# Designing a minibinder for a Piscirickettsiaceae thioredoxin domain-containing protein

The target is a thioredoxin domain-containing protein from Piscirickettsiaceae.

Target sequence: MKKPSSPPNPPEKDNPETKETQPLLQRNWVKNVLTAVFFIALYLAIRPFMQGDVAEGMAPQLTTESITGKEIHLKDYQGKPVVVHFWATWCPICEFERDGIENIAQDYAVINIATQSNDDEGLLTYANVHKMNADIIVNDFDGTLMKQFGARAVPATFIIGPTGKIEFVEVGYSTSIGLKARLWWLSQ

Starting binder: MNELERKKLKVFEKFVEIVTAILNAYDDGGHFVPFDDGDPEKYALPMIFNALQEFFIIYFLLD

The two are predicted to dock like this:
């Protein structure tokens, strides 16, 4: 009596489960680009609410003296960009920009306007303590210059192009890298 | 912590200092608005977003 033995079934072939990952969205440089685009879009959406009624078009004429008696005439900067920076001695946020503005002043024209702070002697003392270039500091004690430019908060930074036109305005903290990039572009 | 991570930490610490200064100036009656008719609420939040933008630009440039 012969019992047929069933051959063992071949082992079921396991297909290795292949999980395909989509690595493009996980790569660091893709994440950095998407993050940069998001913050650029957010900046552009918020920027109209930040600027207020700042001056556009040709910069107001500026004919004054520094606190050290140097003549400062904005018209003398035609043909090159110039930074007009508004600050105050009582402004804590302005302290974070001070060294950057002084660094920019080494390579570019800068007019550093102190609004509603001290008299000229007080500003000179402040500049000496904080190692600021007093020859480029203009006293806007009553805020008239700041109003002419249309700035309503400090710090405020204007870049006047080679033609005398306001090309860039930032109210709030600015990095020296961002300002230098704009100045370089306007110098071409 | 390597040199890159140390530089990124310094950038983050500066951002925190700037935001803290904005918030403290706002709480002290808006010590960034020079005119009596100014409105500190108009500028505080936009200044924080501006600082955040500057932080992210520098932070990712260090990559």
């Amino acid at each position: 009596m012969k019992k047929p033995s069933s051959p063992p079934n071949p082992p079921e072939k396991d297909n290795p489960e292949t999980k395909e990952t989509q690595p493009l969205l996980q790569r660091n440089w893709v994440k950095n680009v998407l993050t940069a685009v998001f913050f650029i879009a957010l900046y552009l959406a918020i920027r109209p609410f930040m600027q207020g009624d700042v001056a556009e078009g040709m910069a107001p004429q500026l004919t004054t003296e520094s606190i050290t008696g140097k003549e400062i005439h904005l018209k003398d900067y035609q043909g090159k960009p110039v930074v007009v920076h508004f600050w105050a001695t009582w402004c804590p946020i302005c302290e974070f920009e001070r060294d950057g503005i002084e660094n920019i002043a080494q390579d570019y024209a800068v007019i550093n306007i102190a609004t509603q702070s001290n008299d000229d002697e007080g500003l000179l003392t402040y500049a000496n303590v904080h190692k600021m270039n007093a020859d480029i500091i203009v006293n806007d004690f009553d805020g008239t210059l700041m109003k002419q430019f249309g700035a309503r908060a400090v710090p405020a930074t204007f870049i006047i192009g080679p033609t005398g036109k306001i090309e860039f305005v930032e109210v709030g903290y600015s990095t020296s890298i961002g300002l230098k990039a704009r100045l370089w572009w306007l110098s071409q | 912590m390597n040199e890159l991570e140390r530089k990124k930490l310094k950038v983050f610490e500066k951002f925190v200092e700037i935001v803290t200064a904005i918030l403290n100036a706002y709480d002290d009656g808006g010590h960034f608005v020079p005119f009596d008719d100014g409105d500190p609420e108009k500028y505080a939040l936009p200044m924080i977003f501006n600082a955040l933008q500057e932080f992210f630009i520098i932070y990712f440039l260090l990559d």

Nothing here was measured in a lab: the structures and the outcomes alike are computed predictions.

## Candidate 1

The best design so far, initially the starting binder, is our reference. Does Phe35→Gln + Tyr43→Arg + Asn50→Gln make it a stronger binder, a weaker one or neither?

Prediction: A much weaker binder.

In the reference, the binder's loop residue Phe35 nestles among target residues including Met146, Lys147 and Arg152. In helix 2, its Tyr43 rests on target Arg152 and Ala153, while its Asn50 hydrogen-bonds to target Glu170 and the Tyr173 backbone. The candidate cannot be placed reliably. Losing two aromatic rings and putting a positive charge near Arg152 could both hurt.

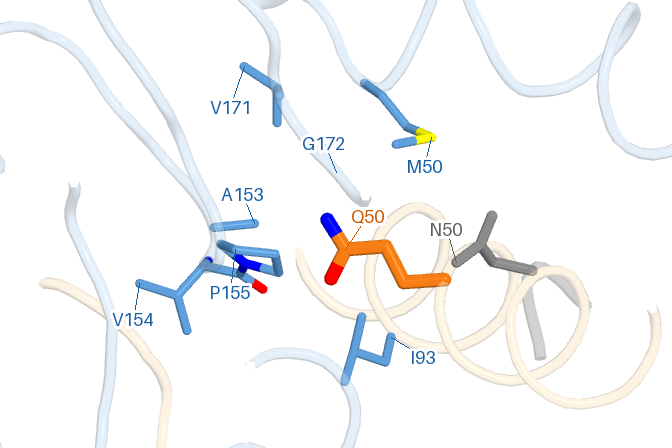
Asn50→Gln near target Met50, Val171 and Gly172, with the old side chain gray, the new one orange and target residues blue. Dashes in these pictures mark polar contacts in a single prediction; the description keeps to bonds found in a majority of the models.

## Candidate 2

What happens to binding with Ala21→Glu + Phe32→Met + Phe56→Tyr?

Prediction: It probably deteriorates, so the reference stays.

All three original residues meet nonpolar target side chains: Ala21 in helix 1 touches Phe96, Phe32 in the loop touches Ile93, and Phe56 in helix 2 touches Phe39. The new binding position is uncertain. A charge beside the target's Phe96 is a plausible cost, but no replacement is tested alone.

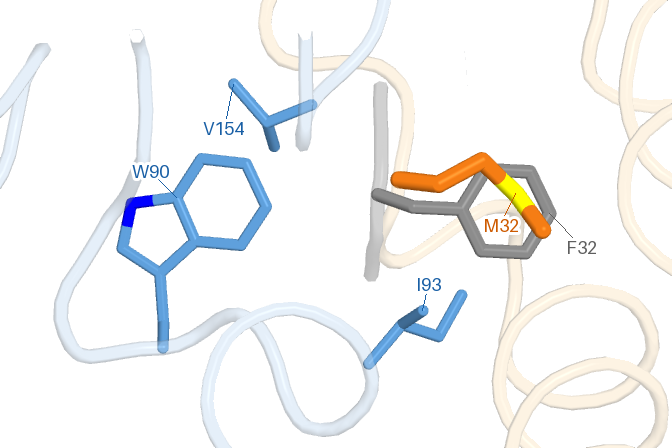
Phe32→Met beside target Trp90, Ile93 and Val154.

## Candidate 3

What does Val33→Leu + Asp63→Asn do to affinity?

Prediction: It raises it, and both replacements are carried forward.

The binder's loop residue Val33 only grazes target Trp90 and Arg152, and the longer Leu also brushes Ala153. Next door, binder Pro34 gains packing against target Arg152 and Ala153, although binder Ala25 leaves target Pro92. At the binder's tip, Asn63 gives up Asp's faint contact with target Asn32. A better-seated loop may explain the gain.

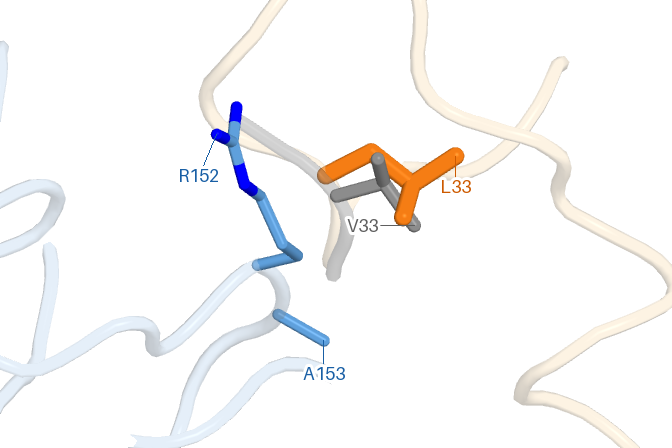
Val33→Leu next to target Arg152 and Ala153.

## Candidate 4

Which binds more tightly, the reference or the Asp37→His + Phe56→Tyr variant?

Prediction: The reference does.

The binder's loop residue Asp37 formed a salt bridge with target Arg152 at the start, though it now makes only glancing contact. Binder Phe56 has no stable partner in this reference. The variant has no dependable placement, and these slim contacts explain little, although His does remove a negative charge that complements the arginine.

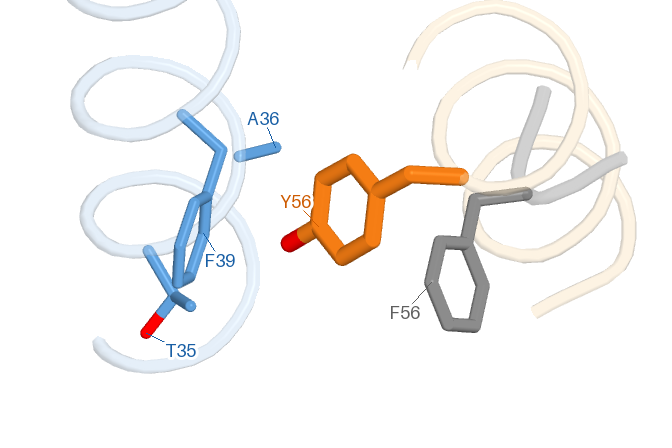
Phe56→Tyr near target Thr35, Ala36 and Phe39.

## Candidate 5

In brief, what is the effect of Leu33→Phe + Gln53→Glu on binding?

Prediction: Strongly negative, and neither replacement is kept.

The binder's Gln53, in helix 2, lies against target Tyr43 and hydrogen-bonds to the backbone of target Phe39. Glu has a similar shape, but it is charged and cannot donate a hydrogen bond. Phe33, meanwhile, adds bulk where Leu just skimmed the target. Either might be why no clear binding arrangement emerges.

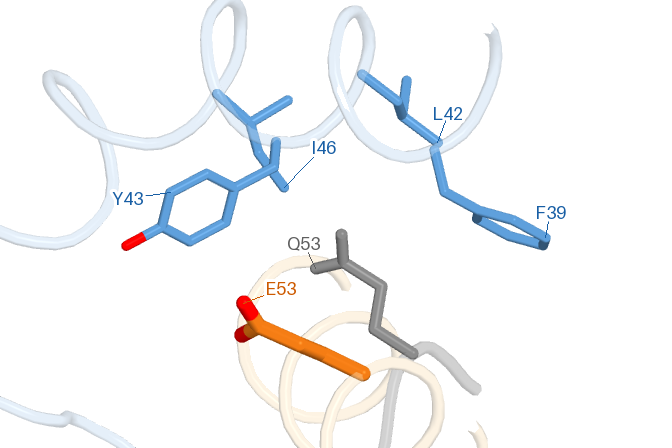
Gln53→Glu among target Phe39, Leu42, Tyr43 and Ile46.

## Candidate 6

After Ile18→Val + Glu54→Gln, how does the binder compare with the reference?

Prediction: It binds better and becomes the new reference.

In helix 2, binder Glu54 sat close to the target's Glu170, negative beside negative. Neutral Gln hydrogen-bonds to Glu170 instead, keeps the bonds to target Thr175 and adds one to the Tyr173 backbone. In helix 1, Val18 retains Ile's contacts with target Phe96 and Tyr173. Binder Phe55 also reaches Tyr173, while binder Asn50 loses its bond to Glu170. Relieving the repulsion may contribute, though the two replacements cannot be separated.

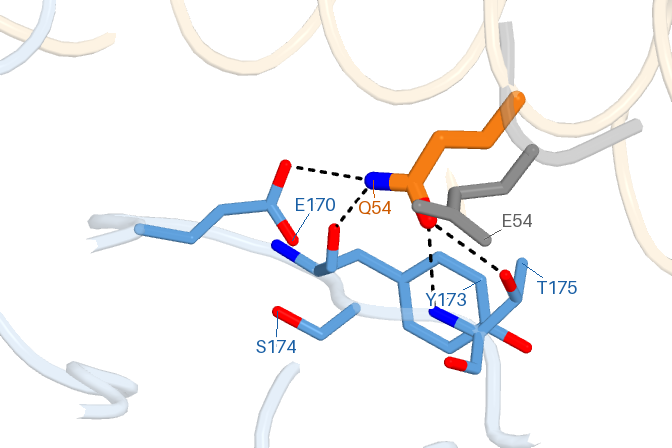
Glu54→Gln beside target Glu170, Tyr173, Ser174 and Thr175.

## Candidate 7

Where does Lys14→Glu + His31→Ser + Gln53→Phe belong: stronger binder, weaker binder or no change?

Prediction: A far weaker binder, leaving the reference in place.

In the reference, Lys14 in helix 1 leans on target Phe96, and His31 in the loop lightly touches target Trp90, Cys91 and Pro92. Binder Gln53 hydrogen-bonds to the target backbone at Phe39 and Tyr43, which a Phe side chain cannot do. That loss or the charge reversal at position 14 may matter, but the new complex is too uncertain to tell.

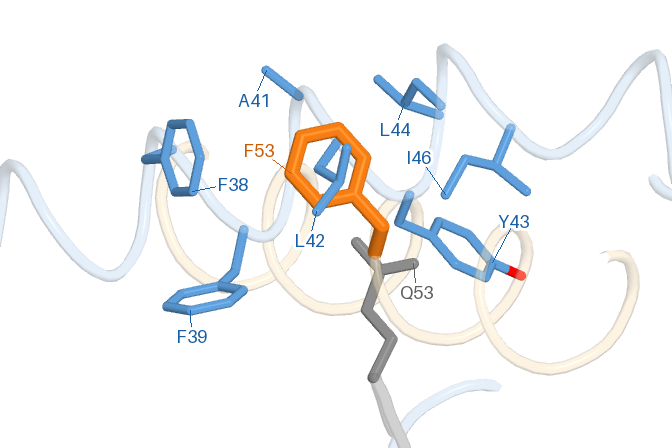
Gln53→Phe near target Phe39, Leu42 and Tyr43, with the variant laid onto the earlier design's pose.

## Candidate 8

What happens to binding when the binder carries Glu17→Tyr + Phe35→Ser + Phe56→Trp?

Prediction: It probably deteriorates sharply, so the reference stands.

Small, polar Ser presumably cannot fill the space that binder Phe35 occupies among target Gln116, Gly143, Met146, Lys147 and Arg152. The other replacements add bulk where binder Glu17 met target Phe96 and binder Phe56 met target Thr35 and Phe39. No trustworthy placement shows whether the larger rings fit.

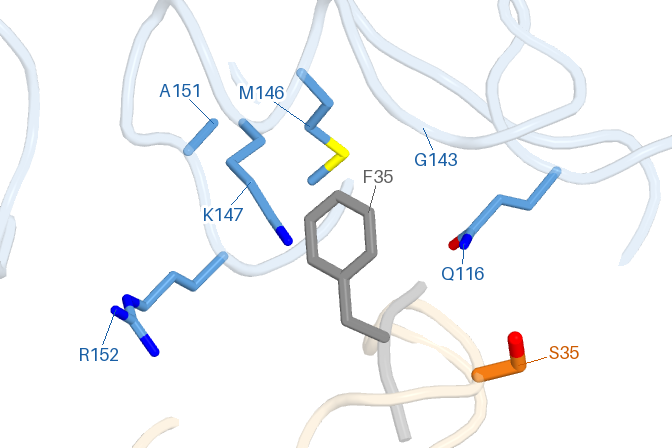
Phe35→Ser among target Gln116, Met146, Lys147 and Arg152.

## Candidate 9

How does affinity respond to Ala21→Ser + Phe32→Tyr + Gln53→Ile?

Prediction: It drops steeply, and the reference is unchanged.

Ser21 and Tyr32 each add a hydroxyl where the binder met a nonpolar target residue, Phe96 and Ile93 respectively. Ile53 makes the opposite trade, removing an amide that bonded to the target's backbone. The candidate finds no convincing fit, perhaps because its polarity no longer matches these patches.

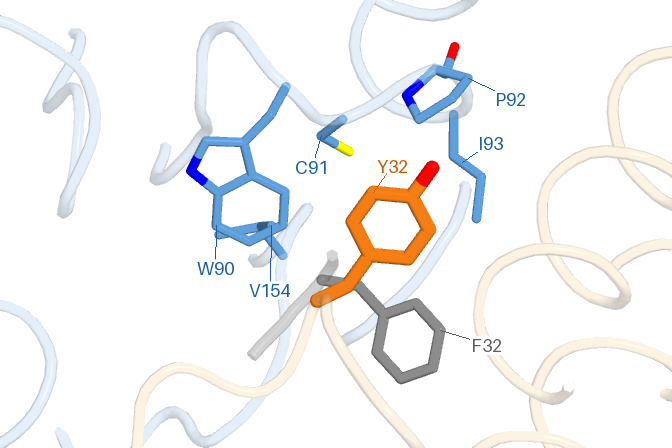
Phe32→Tyr near target Trp90, Pro92, Ile93 and Val154.

## Candidate 10

Which holds the target more tightly, the Ala21→Pro + Phe35→Tyr + Asn50→Ala variant or the reference?

Prediction: The reference, by a wide margin.

Pro21 puts a helix-disrupting residue into helix 1, where Ala touched target Phe96. Ala50 cannot make Asn's side-chain hydrogen bond to the backbone of target Tyr173. Tyr35 keeps a ring for the site around target Met146 but adds a hydroxyl. With the complex unresolved, none can be singled out.

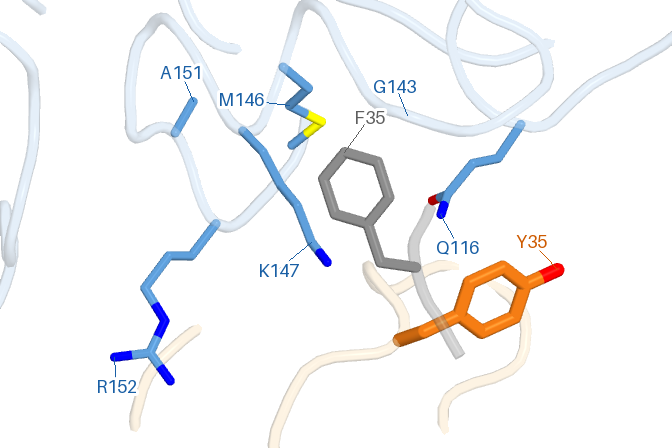
Phe35→Tyr beside target Gly143, Met146, Lys147 and Arg152.

## Candidate 11

What is the effect of Ile22→Arg + Gln53→Val on binding?

Prediction: Very negative, so both are dropped.

Binder Ile22, in helix 1, makes a hydrophobic contact with target Ile93, and Arg brings a charge to that spot. Val53, like the Glu, Phe and Ile tried there, has no side-chain donor for the target's backbone. Both are reasonable suspects, though the candidate's position on the target is unclear.

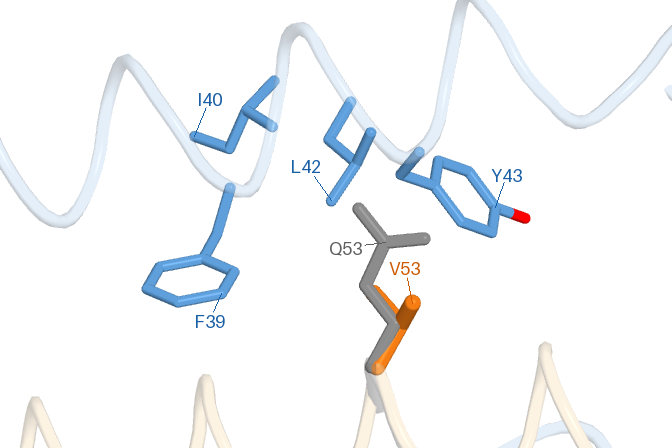
Gln53→Val near target Phe39, Leu42 and Tyr43, with the variant laid onto the earlier design's pose.

## Candidate 12

With Pro34→Ile + Tyr43→Trp, how does the binder measure up to the reference?

Prediction: It binds much worse, and the reference stays.

Binder Trp43 keeps Tyr's contacts with target Ala153 and Val171. In the loop, Ile34 adds contacts with target Thr115 and Val154 and a backbone hydrogen bond to Arg152, but loses Pro's bond to Gln116. Its neighbor Phe35 pulls away from target Gln116, Gly143 and Met146. Extra contacts, including some on both binder helices, apparently do not make up for unseating that ring.

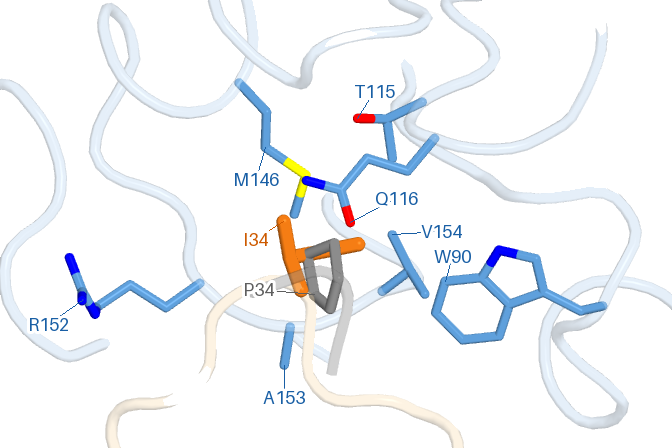
Pro34→Ile among target Trp90, Thr115, Gln116, Met146 and Arg152.

## Candidate 13

Is Lys14→Arg + Glu17→Lys + Pro34→Ala a stronger binder, a weaker binder or no change?

Prediction: A stronger binder, and all three replacements are carried forward.

Binder residues 14 and 17 both still lean on target Phe96, and Arg14 adds hydrogen bonds to that residue's backbone and to target Tyr173. Unlike Pro, Ala34 has a backbone NH to donate. It gains a backbone bond with target Arg152, as Ile did, but also preserves the bond to Gln116. These additions may outweigh the losses, which include binder Gln53's bond to target Phe39 and some packing on target Trp90, Phe96 and Tyr173.

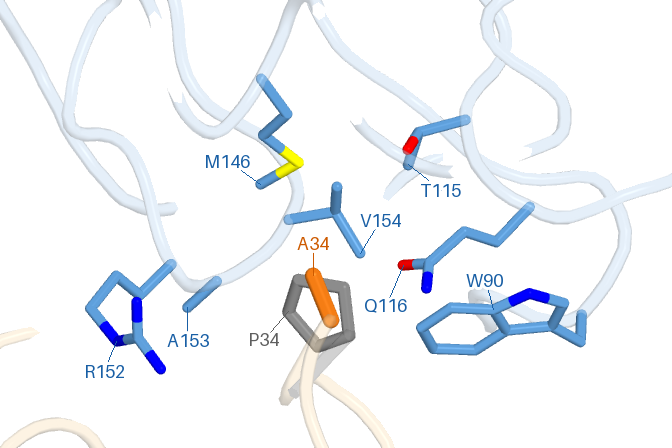
Pro34→Ala beside target Gln116, Met146 and Arg152.

## Candidate 14

What becomes of binding with Gln54→Glu + Ile58→Glu + Leu61→Ser?

Prediction: It probably improves, making this the new reference.

All three sit in helix 2. Glu54 still hydrogen-bonds to target Thr175 but brings a negative charge back near Glu170. Glu58 keeps Ile's contact with Thr175 and loses target Ile177, which Ser61 now grazes, whereas Leu had no steady partner. Binder Arg14 also loses its bond to the target's Phe96 backbone. The contacts do not explain the gain, but a charge at position 54 is evidently tolerable.

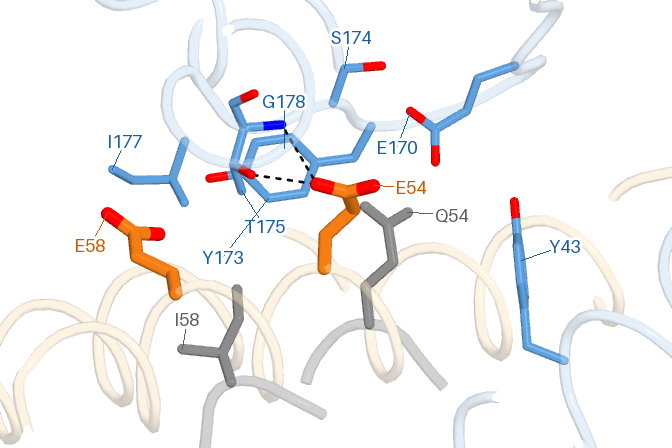
Gln54→Glu + Ile58→Glu near target Glu170, Thr175 and Ile177.

## Candidate 15

What does His31→Lys + Glu54→Gln do to affinity for the target?

Prediction: It increases it, and both replacements are kept.

In the loop, Lys31 lies against target Trp90, as His did. Gln54 again swaps like-charge proximity to target Glu170 for a hydrogen bond while holding on to Thr175. Gln has now featured in two gains, which suggests the amide suits this site. It never arrives alone, however, and candidate 14 improved with Glu.

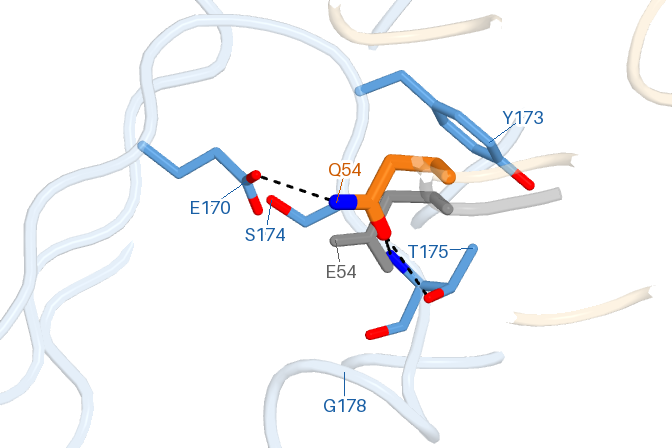
Glu54→Gln next to target Glu170, Tyr173 and Thr175.

## Candidate 16

Which is the tighter binder, the reference or the Phe35→Asp + Lys42→Tyr variant?

Prediction: The reference is.

Binder Phe35 was seated against target Gln116, Met146, Lys147 and Arg152. Asp merely brushes Arg152, and binder Asp37 loses its salt bridge to that residue. In helix 2, Tyr42 hydrogen-bonds to the backbone of target Phe49, where Lys had no lasting contact. Even beside positive residues, a negative charge seems a poor substitute for the ring's packing.

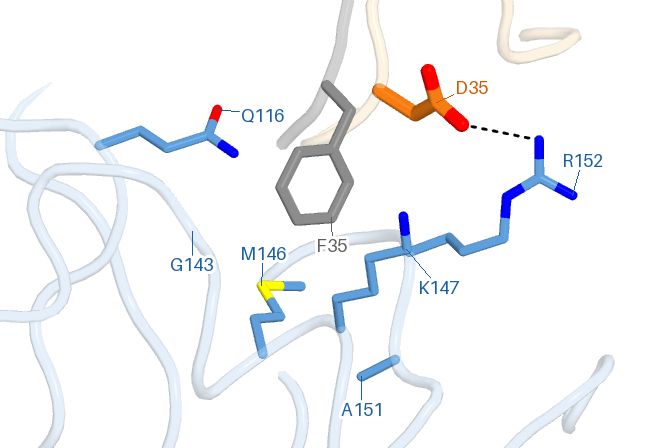
Phe35→Asp among target Gln116, Met146, Lys147 and Arg152.

## Candidate 17

In short, what effect does Lys42→Tyr + Phe49→Gln have on binding?

Prediction: Strongly negative, so the reference stands.

Neither original helix 2 residue touches the target consistently. Tyr42 now meets target Gly52, Gln49 skims target Tyr43 and Ile46, and binder Ala34 loses packing on target Arg152. These shifts hardly account for so large a drop. The binder's Phe49 might support its own fold, or Tyr42, shared with candidate 16, might be unfavorable.

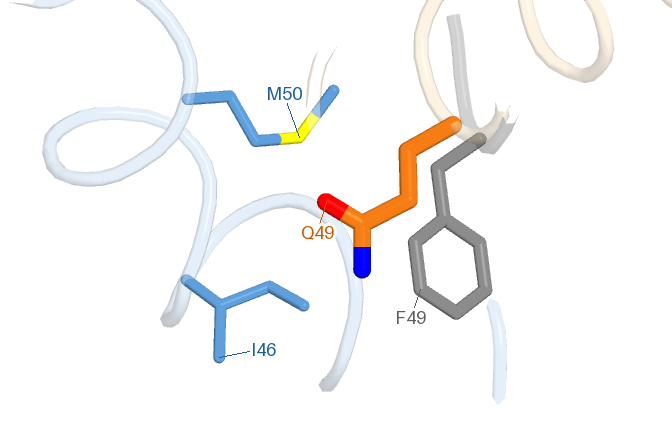
Phe49→Gln near target Ile46 and Met50.

## The best design

Candidate 15 is the best overall. It has a confidently modelled interface and is predicted to bind far better than the starting binder.

Final sequence: MNELERKKLKVFERFVKVVTAILNAYDDGGKFLAFDDGDPEKYALPMIFNALQQFFIEYFSLN

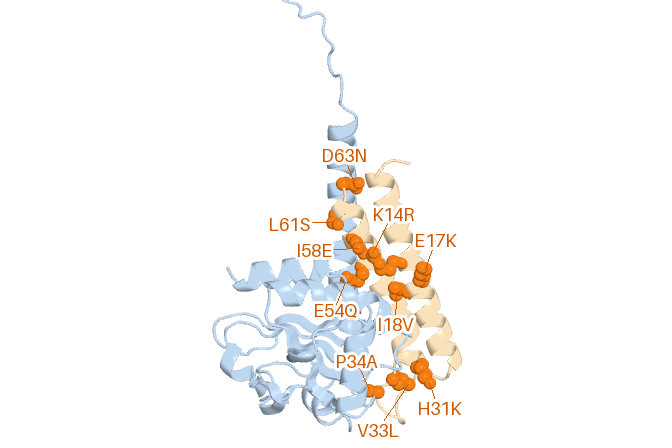
The whole final complex, with the target pale blue, the binder pale orange and the side chains that differ from the start as orange spheres.

## What this target wants

Every candidate combined replacements, so preferences at single positions are inferences.

In the binder's loop, the predictions favor Phe35 against target Met146, Lys147 and Arg152, and Phe32 against Ile93. Every candidate replacing either fared worse, even with Tyr. They also favor a small residue at 34, whose backbone can bond to target Gln116 and Arg152, and Asp37 to pair with Arg152.

In helix 1, they favor compact nonpolar side chains at 18, 21 and 22, facing target Pro92, Ile93, Phe96 and Tyr173. The best design has long, positive side chains at 14 and 17.

In helix 2, they favor amides: Asn50 for the target's Tyr173 backbone, Gln53 beside its Tyr43 and, more tentatively, Gln54 for its Glu170 and Thr175. The binder's own Tyr43, Phe49 and Phe56 look best left alone, while 58 and 61 accept polar residues.

The changes to avoid, on these predictions, are charges at 21 or 22, proline within helix 1, loss of the amide at 53 and bulky replacements at 33 or 34 that risk dislodging Phe35.